Interviewer: What surface of the target does the binder cover?

Designer: A patch of strands and loops on SsgA, a Streptomyces sporulation protein, where aromatic and aliphatic side chains lie among charged and small polar ones. The structures and binding outcomes here are all computed, not measured.

Interviewer: The target sequence is: MTVGGSTSVEGWPQRPGDASAFIGAQTVLTEISGKLHLSRPVDTLLLSTRFNYRSDDPYAVETVFAHGDLSVSWTFARDLLTDGMQERAGDGDVRVWPSTSTSDGARIFIELSPPAGTALVSLPRSSVEEFLNQTTSIVPTGAEHTYLSPTLHELERQVNQLTTHPGSSE

The starting binder, a 118-residue nanobody, is: QVQLVESGGGLVQPGGSLRLSCVASGFTVSDYDMNWFRQAPGKEREFVAGVFWIDGSTYYADSVKGRFTVSRDDAKNTVYLQMNSLKPEDTGVYYCKRRVYGSGDSLWGQGTQVTVSS

Backbone model:
């Protein structure tokens, strides 16, 4: 079994120089060597899995699954992955759950159900956990709205500029 | 030679119980996810319960959680669905399914009728 994923913080702060830009610009990019489970699920192929998390889109994880020249992209809620580390999560096109009973140790299973059929991917639990830990060090769980605050303040500022000042609220 | 045969269906009063069996031939049930689906008259087949092949863990549709239990007996190559606290909305044909991933076709049994009626 090869765990060939790599973890990096891509796009790390090259935004124009302002302390708030670090909060809005940080990225975690992790490449994990996963398994694509075939028709008979014990049979597998190696599957490159790339997670990309950006602090300016703090609720989402962009994911690319690749084998050879073929790739497919999915976007998951970060909370789906976090919840799926503990128990079965999701009830739409994507489900995530853990198992500790594999021959390769603890793994996270991701089931993808597009209209064309269902695919099953597994990743080492430790690799997914490390990715999530890096994302939470940038944007803590539950604080995602705070990393949208510069955008909300800008919208509030623009709305205030559009309104007349008919005697300030006091 | 590869087939699934369901049995154990029948007519039962609301609040009653039934146990369905799905006997597999030509393959080993523990190599695959095994699911139960049901189809009410005039409706699409819907997922009921499943057993994950690798660790035997079970999962359920919200509508049956707490009332139904799926299990697998590897020695008998059989999957069971224990249905308790049955309701009229549980009425339908219950199918056993061997799930495959990727480009393969899933295998379905012929179904067994369950009718919950006062």
């Amino acid at each position: 079994m090869t765990v060939g994923g790599s973890t990096s913080v891509e796009g790390w702060p090259q935004r124009p120089g302002d302390a708030s830009a670090f909060i809005g610009a940080q990225t975690v990019l992790t490449e994990i060597s996963g398994k694509l489970h075939l028709s008979r699920p014990v049979d597998t192929l190696l599957l490159s899995t790339r997670f990309n998390y950006r602090s300016d889109d703090p609720y989402a994880v962009e994911t690319v699954f690749a084998h050879g020249d073929l790739s497919v992209s999915w976007t998951f809620a970060r909370d789906l992955l976090t919840d799926g580390m503990q128990e079965r999560a999701g009830d739409g096109d994507v489900r995530v759950w853990p198992s500790t009973s594999t021959s390769d140790g603890a793994r996270i299973f991701i089931e993808l159900s597009p209209p064309a059929g269902t695919a099953l991917v597994s990743l080492p639990r430790s690799s997914v956990e490390e990715f999530l830990n890096q994302t939470t060090s940038i944007v803590p769980t539950g604080a995602e709205h705070t990393y949208l605050s510069p955008t909300l303040h800008e919208l509030e500022r623009q709305v205030n500029q559009l309104t007349t000042h008919p005697g300030s609220s006091e | 030679q590869v087939q699934l045969v369901e049995s154990g269906g029948g007519l039962v009063q609301p609040g009653g119980s039934l146990r369905l069996s799905c006997v597999a031939s030509g393959f080993t049930v523990s190599d695959y996810d095994m699911n139960w689906f049901r189809q009410a008259p005039g409706k699409e087949r819907e997922f009921v319960a499943g057993v994950f092949w690798i660790d035997g863990s079970t999962y359920y549709a919200d509508s049956v959680k707490g009332r139904f239990t799926v299990s697998r007996d590897d020695a008998k190559n059989t999957v069971y669905l224990q249905m308790n606290s049955l309701k009229p909305e549980d009425t339908g044909v219950y199918y056993c399914k061997r799930r495959v991933y990727g480009s393969g076709d899933s295998l379905w049994g012929q179904g067994t009728q369950v009718t919950v009626s006062s």

Numbering runs sequentially along each chain, not by an antibody scheme. Each step mutates the baseline, the best design so far. If R99D were built, would it beat the starting binder?

Designer: Probably not; it is predicted to fall far short. R99, in the binder's CDR3, forms a salt bridge with target E111. Aspartate would put like charges together, which may be why no reliable binding arrangement emerges.

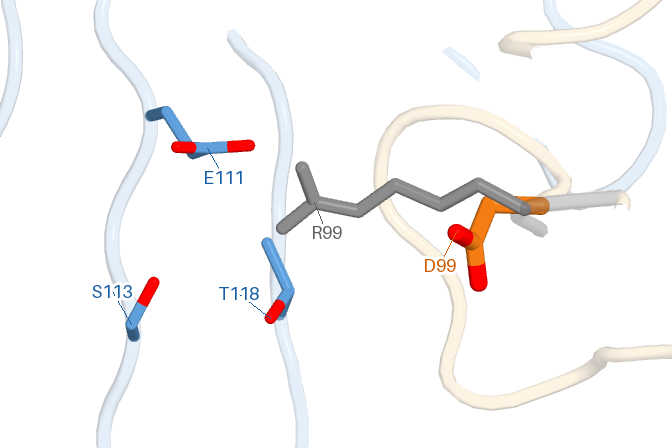
R99D overlaid on the earlier pose, with the old side chain gray, the new one orange, and target E111, S113 and T118 blue. These views use one predicted model apiece and draw its polar contacts as dashes; a bond that most other predictions lack is treated as absent in the text.

Interviewer: Is the Y59R/Y101V version a better binder?

Designer: No, it is predicted to be far poorer, with no dependable placement. CDR2's Y59 rests against target R88, and CDR3's Y101 against target P41, T118, A119 and L120. Arginine may repel R88 and valine may lack reach, but their effects can't be separated.

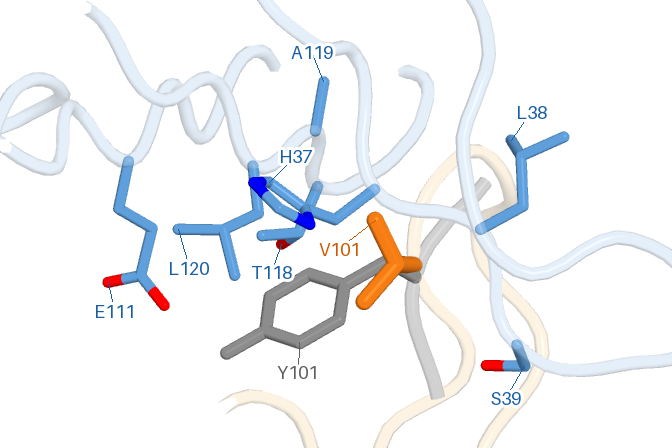
Y101V beside target T118, A119 and L120.

Interviewer: What does W53Y/Y59D do to binding?

Designer: The predicted effect is strongly negative. CDR2's W53 lies against target H37, P41 and L120, and tyrosine offers a smaller ring. Aspartate at binder position 59 might seem to suit target R88, yet the pair leaves the binder's placement uncertain.

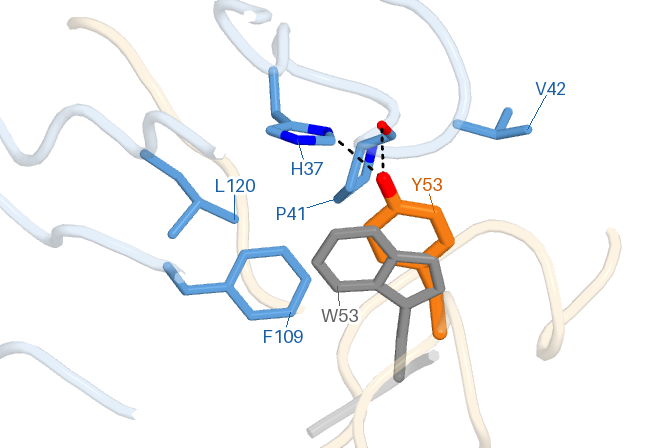
W53Y beside target H37, P41 and L120.

Interviewer: Would R99D/G102F, once built, beat the baseline?

Designer: Probably not; it is expected to fall short. Binder D99 finds no steady partner. In CDR3, F102 keeps glycine's backbone hydrogen bond to the backbone of target T118 and adds packing against target L36 and L38. That may explain why the loss is smaller than with R99D alone.

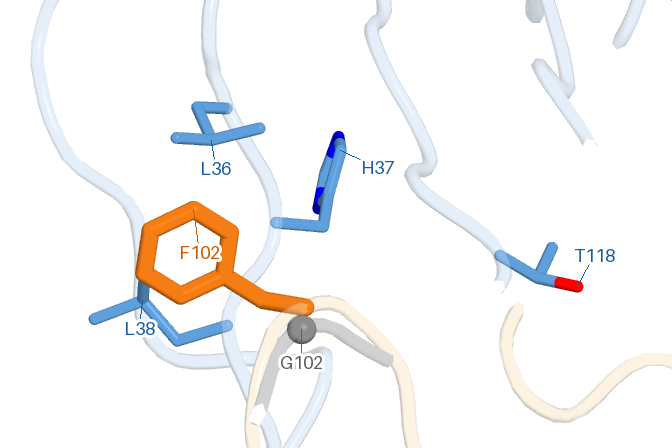
G102F beside target L36, L38 and T118.

Interviewer: Does Y59Q/Y101L make a better binder?

Designer: No, a far poorer one in the prediction, without a convincing fit. Flat tyrosine rings may suit target R88 and the patch around target L120 better than an amide and a branched chain do.

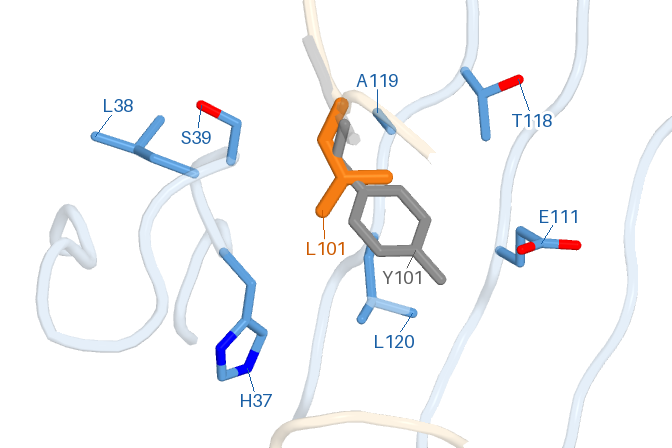
Y101L with target T118, A119 and L120.

Interviewer: What is the effect of Y101M?

Designer: Negative, as modelled. Methionine still touches target T118 and L120 but loses P41 and A119. A flexible hydrophobic chain apparently replaces only part of the ring's coverage.

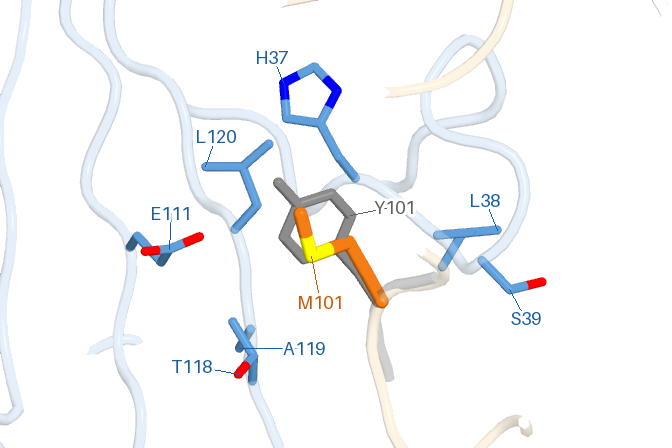
Y101M near target T118, A119 and L120.

Interviewer: Suppose D55N/Y101F were made. Would it outdo the baseline?

Designer: Probably not; predicted binding is far worse, and no clear pose emerges. CDR2's D55 hydrogen-bonds to target S99. Asparagine removes its charge, while phenylalanine removes the hydroxyl from binder position 101. Both mutations look conservative, and either could be responsible.

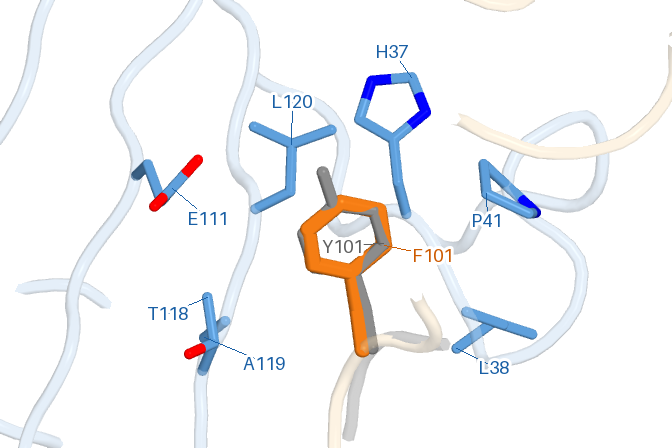
Y101F among target P41, T118, A119 and L120.

Interviewer: Is D55W/Y59W a better binder than the baseline?

Designer: No, it is computed to be much poorer and can't be placed reliably. Tryptophan may crowd the small polar site at target S99, or fit target R88 less well than tyrosine.

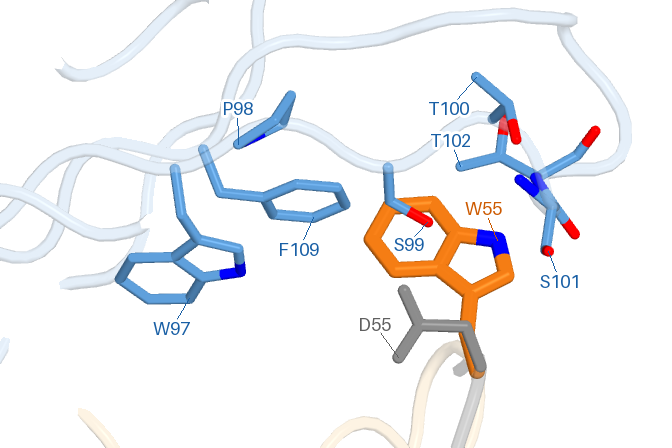
D55W overlaid on the earlier pose, near target W97, S99 and T100.

Interviewer: How does Y32F/I54F affect binding?

Designer: Positively, by prediction, and both mutations enter the baseline. In CDR1, F32 keeps tyrosine's contacts with target R40 and P41. In CDR2, I54 touches target T102 and F109, whereas F54 spreads over S99, T100, S101, D104, R107 and F109. That wider coverage could help, but neither mutation is isolated here.

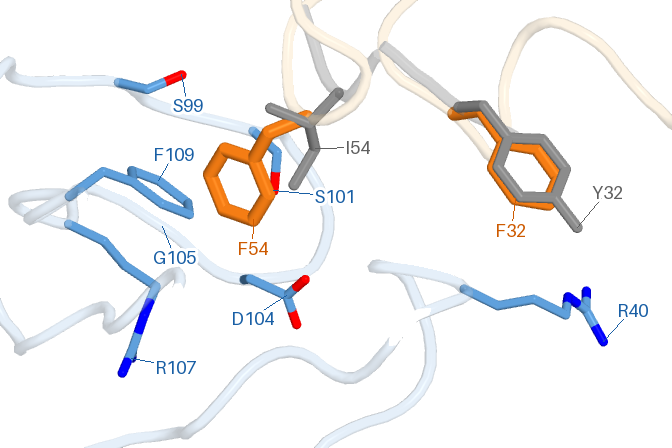
Y32F/I54F with target R40, S99, D104, R107 and F109.

Interviewer: If built, would F54M/Y59G beat this new baseline?

Designer: Probably not; it is expected to fall far short. Methionine keeps only target F109, and glycine gives up the contact with target R88. Packing thins in both places, so both may contribute.

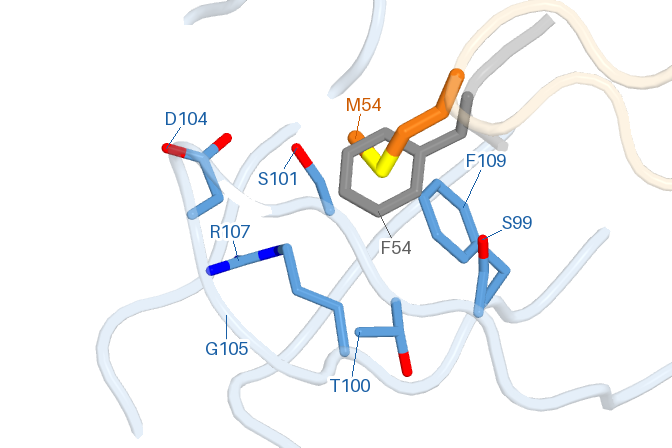
F54M near target S99, R107 and F109.

Interviewer: Is the D31N version better?

Designer: No, its predicted binding is far poorer, with no trustworthy pose. CDR1's D31 forms a salt bridge with target R40. Asparagine is similar in size but neutral, which suggests that the charge itself matters.

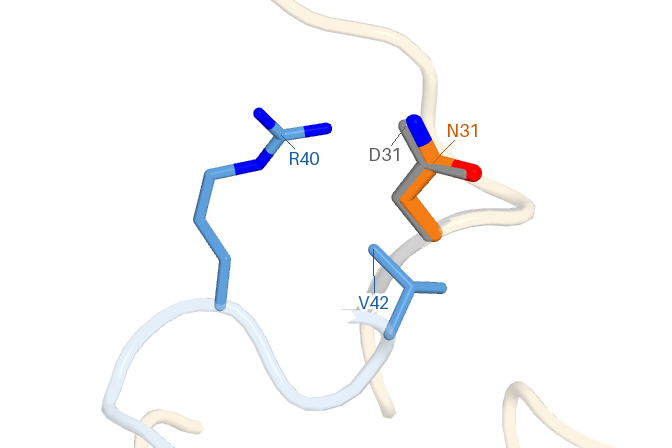
D31N overlaid on the earlier pose, beside target R40 and V42.

Interviewer: What is the effect of F32Y/F54P?

Designer: Negative, in the prediction. The restored Y32 still meets target R40 and P41, but proline only grazes target S99, S101, T102 and F109. Its short ring and constrained backbone may suit the site poorly. Binder W53 gains contact with target L120, apparently without making up the loss.

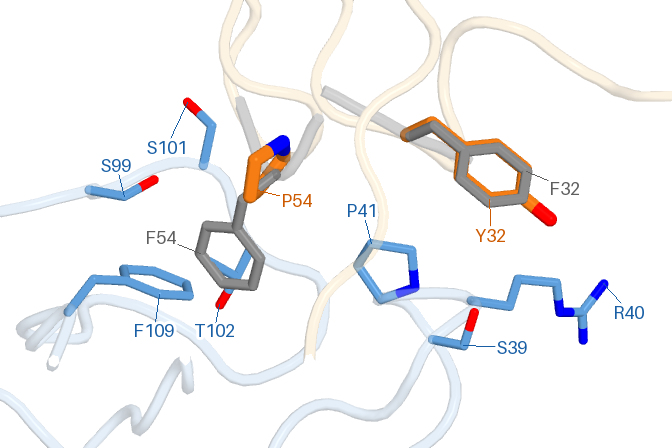
F32Y/F54P with target R40, P41, S99 and F109.

Interviewer: Would a Y101P variant surpass the baseline?

Designer: Probably not; it is modelled as far weaker, and its placement is unresolved. Proline removes the aromatic ring lying against target P41, T118 and L120. It may also distort CDR3 where binder G102 bonds to the target backbone.

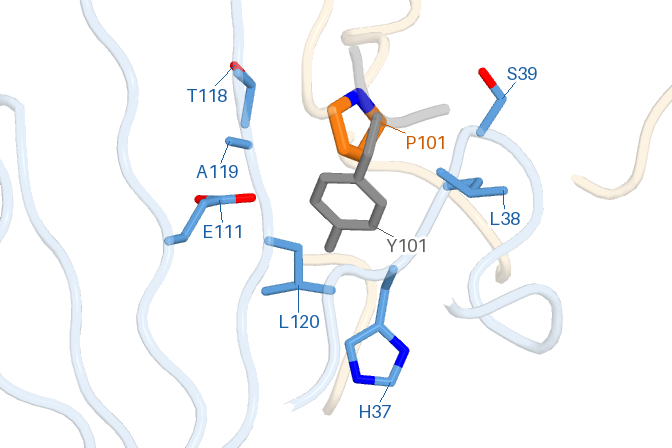
Y101P beside target T118, A119 and L120.

Interviewer: Does F54L give a better binder?

Designer: No, they are predicted to be on par, so F54 stays. Leucine touches only target S101 and F109. The contacts don't explain the tie, which cautions against equating wider coverage with better binding.

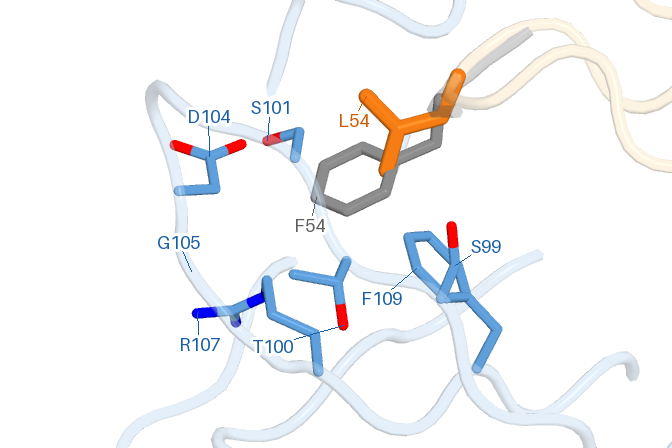
F54L near target S101, R107 and F109.

Interviewer: Briefly, what does D55S do to binding?

Designer: The computed effect is strongly negative, leaving no well-defined pose. Serine can form hydrogen bonds, but it is shorter and uncharged. The site at target S99 may need aspartate's reach, its charge or both.

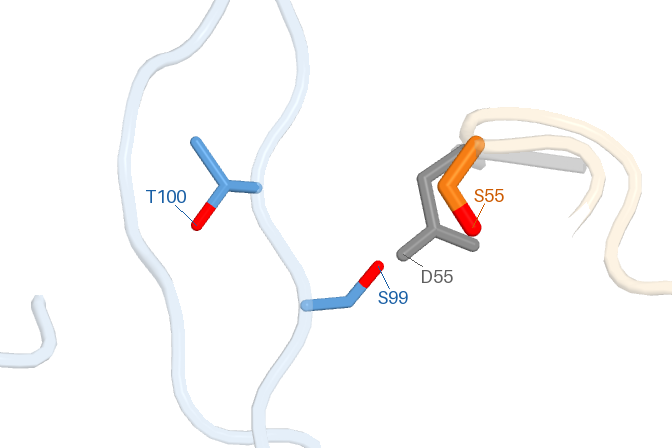
D55S overlaid on the earlier pose, beside target S99 and T100.

Interviewer: Assuming Y59W/Y101K were built, would it beat the baseline?

Designer: Probably not; it is predicted to trail far behind, with no secure fit. Lysine brings a charge to the largely nonpolar patch at target P41 and L120, and tryptophan adds bulk at target R88. Either might disrupt the interface.

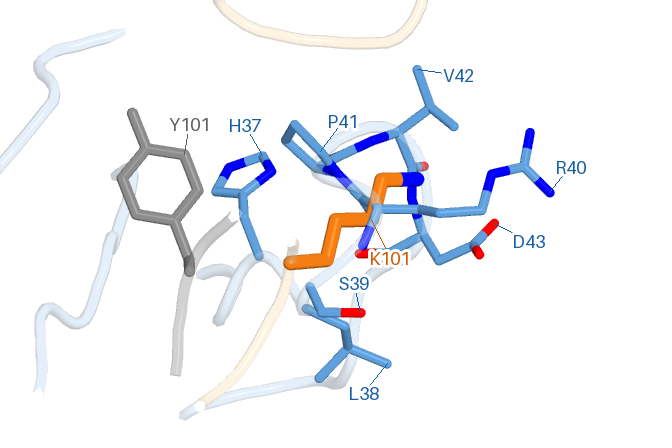
Y101K overlaid on the earlier pose, near target H37, S39 and P41.

Interviewer: Is the F54Y version a better binder?

Designer: Yes, it is predicted to be better, and it becomes the baseline. Tyrosine keeps the packing against target S99, D104, R107 and F109, trading T100 and S101 for T102. It also hydrogen-bonds to target T102 and the backbone of D104 and G105. The added hydroxyl probably anchors the ring to this polar loop.

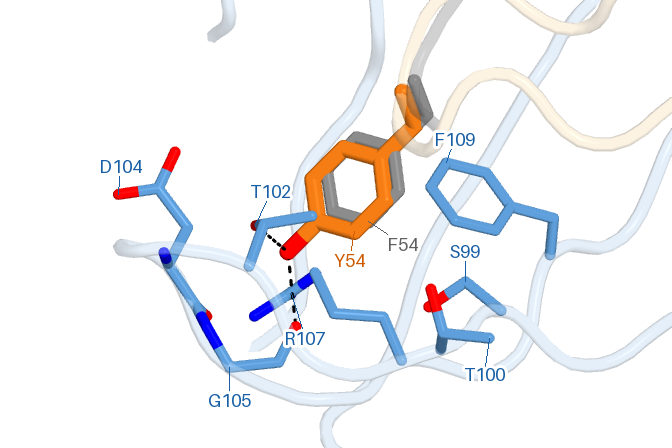
F54Y among target T102, D104, G105, R107 and F109.

Interviewer: What is the effect of F52I?

Designer: Negative, as computed. CDR2's F52 lies against target W97 and F109, while isoleucine reaches only W97. The ring seems better shaped to span that aromatic pair, and F52 stays.

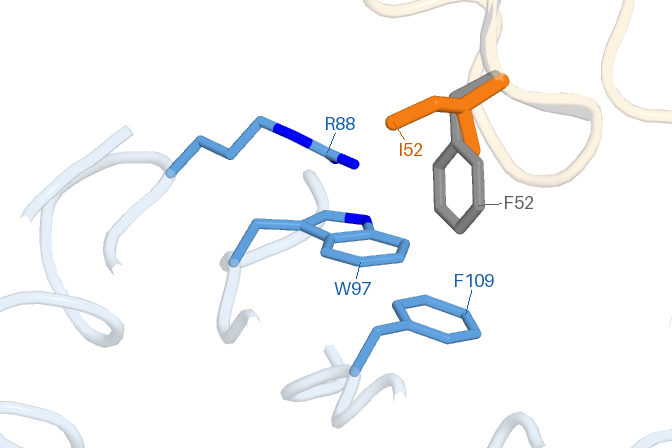
F52I beside target R88, W97 and F109.

Interviewer: Which design is best overall?

Designer: The one carrying Y32F/I54Y. It is predicted to bind far better than the starting nanobody, and its interface is modelled with confidence.

Its sequence is: QVQLVESGGGLVQPGGSLRLSCVASGFTVSDFDMNWFRQAPGKEREFVAGVFWYDGSTYYADSVKGRFTVSRDDAKNTVYLQMNSLKPEDTGVYYCKRRVYGSGDSLWGQGTQVTVSS

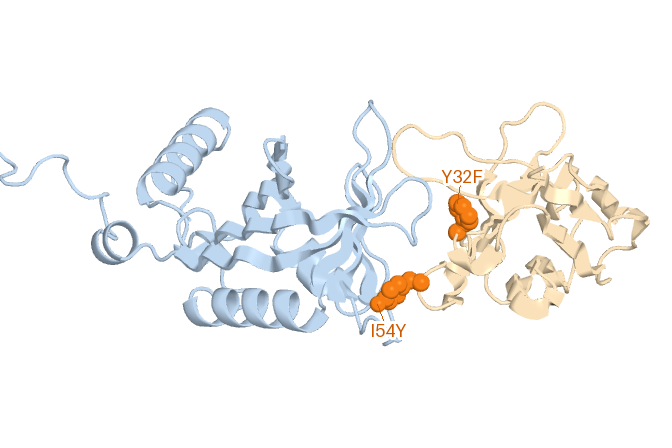
The whole final complex, with the target pale blue, the binder pale orange and the Y32F/I54Y side chains as orange spheres.

Interviewer: What does this target want from a binder?

Designer: The predictions favor aromatic packing combined with matched polar groups. On the polar side, they favor binder D31 opposite target R40, binder R99 opposite target E111, and binder D55, which in the final design hydrogen-bonds to target T100 and rests against S99.

Among the binder's rings, they favor F52 across target W97 and F109, and Y101 against target P41, T118 and L120. At binder position 54, leucine matches phenylalanine, but tyrosine does best, probably because it both packs and hydrogen-bonds to the target loop.

Binder F32, W53 and Y59 also supply aromatic contacts, though those positions change only alongside others, so their individual worth is uncertain. Binder V100 touches target S39, and binder G102 makes the backbone link to target T118.

The predictions argue against neutralizing the binder's D31, reversing the charge of its R99, shortening its D55 to serine, or trading its rings at 52 and 101 for the nonaromatic side chains tried here.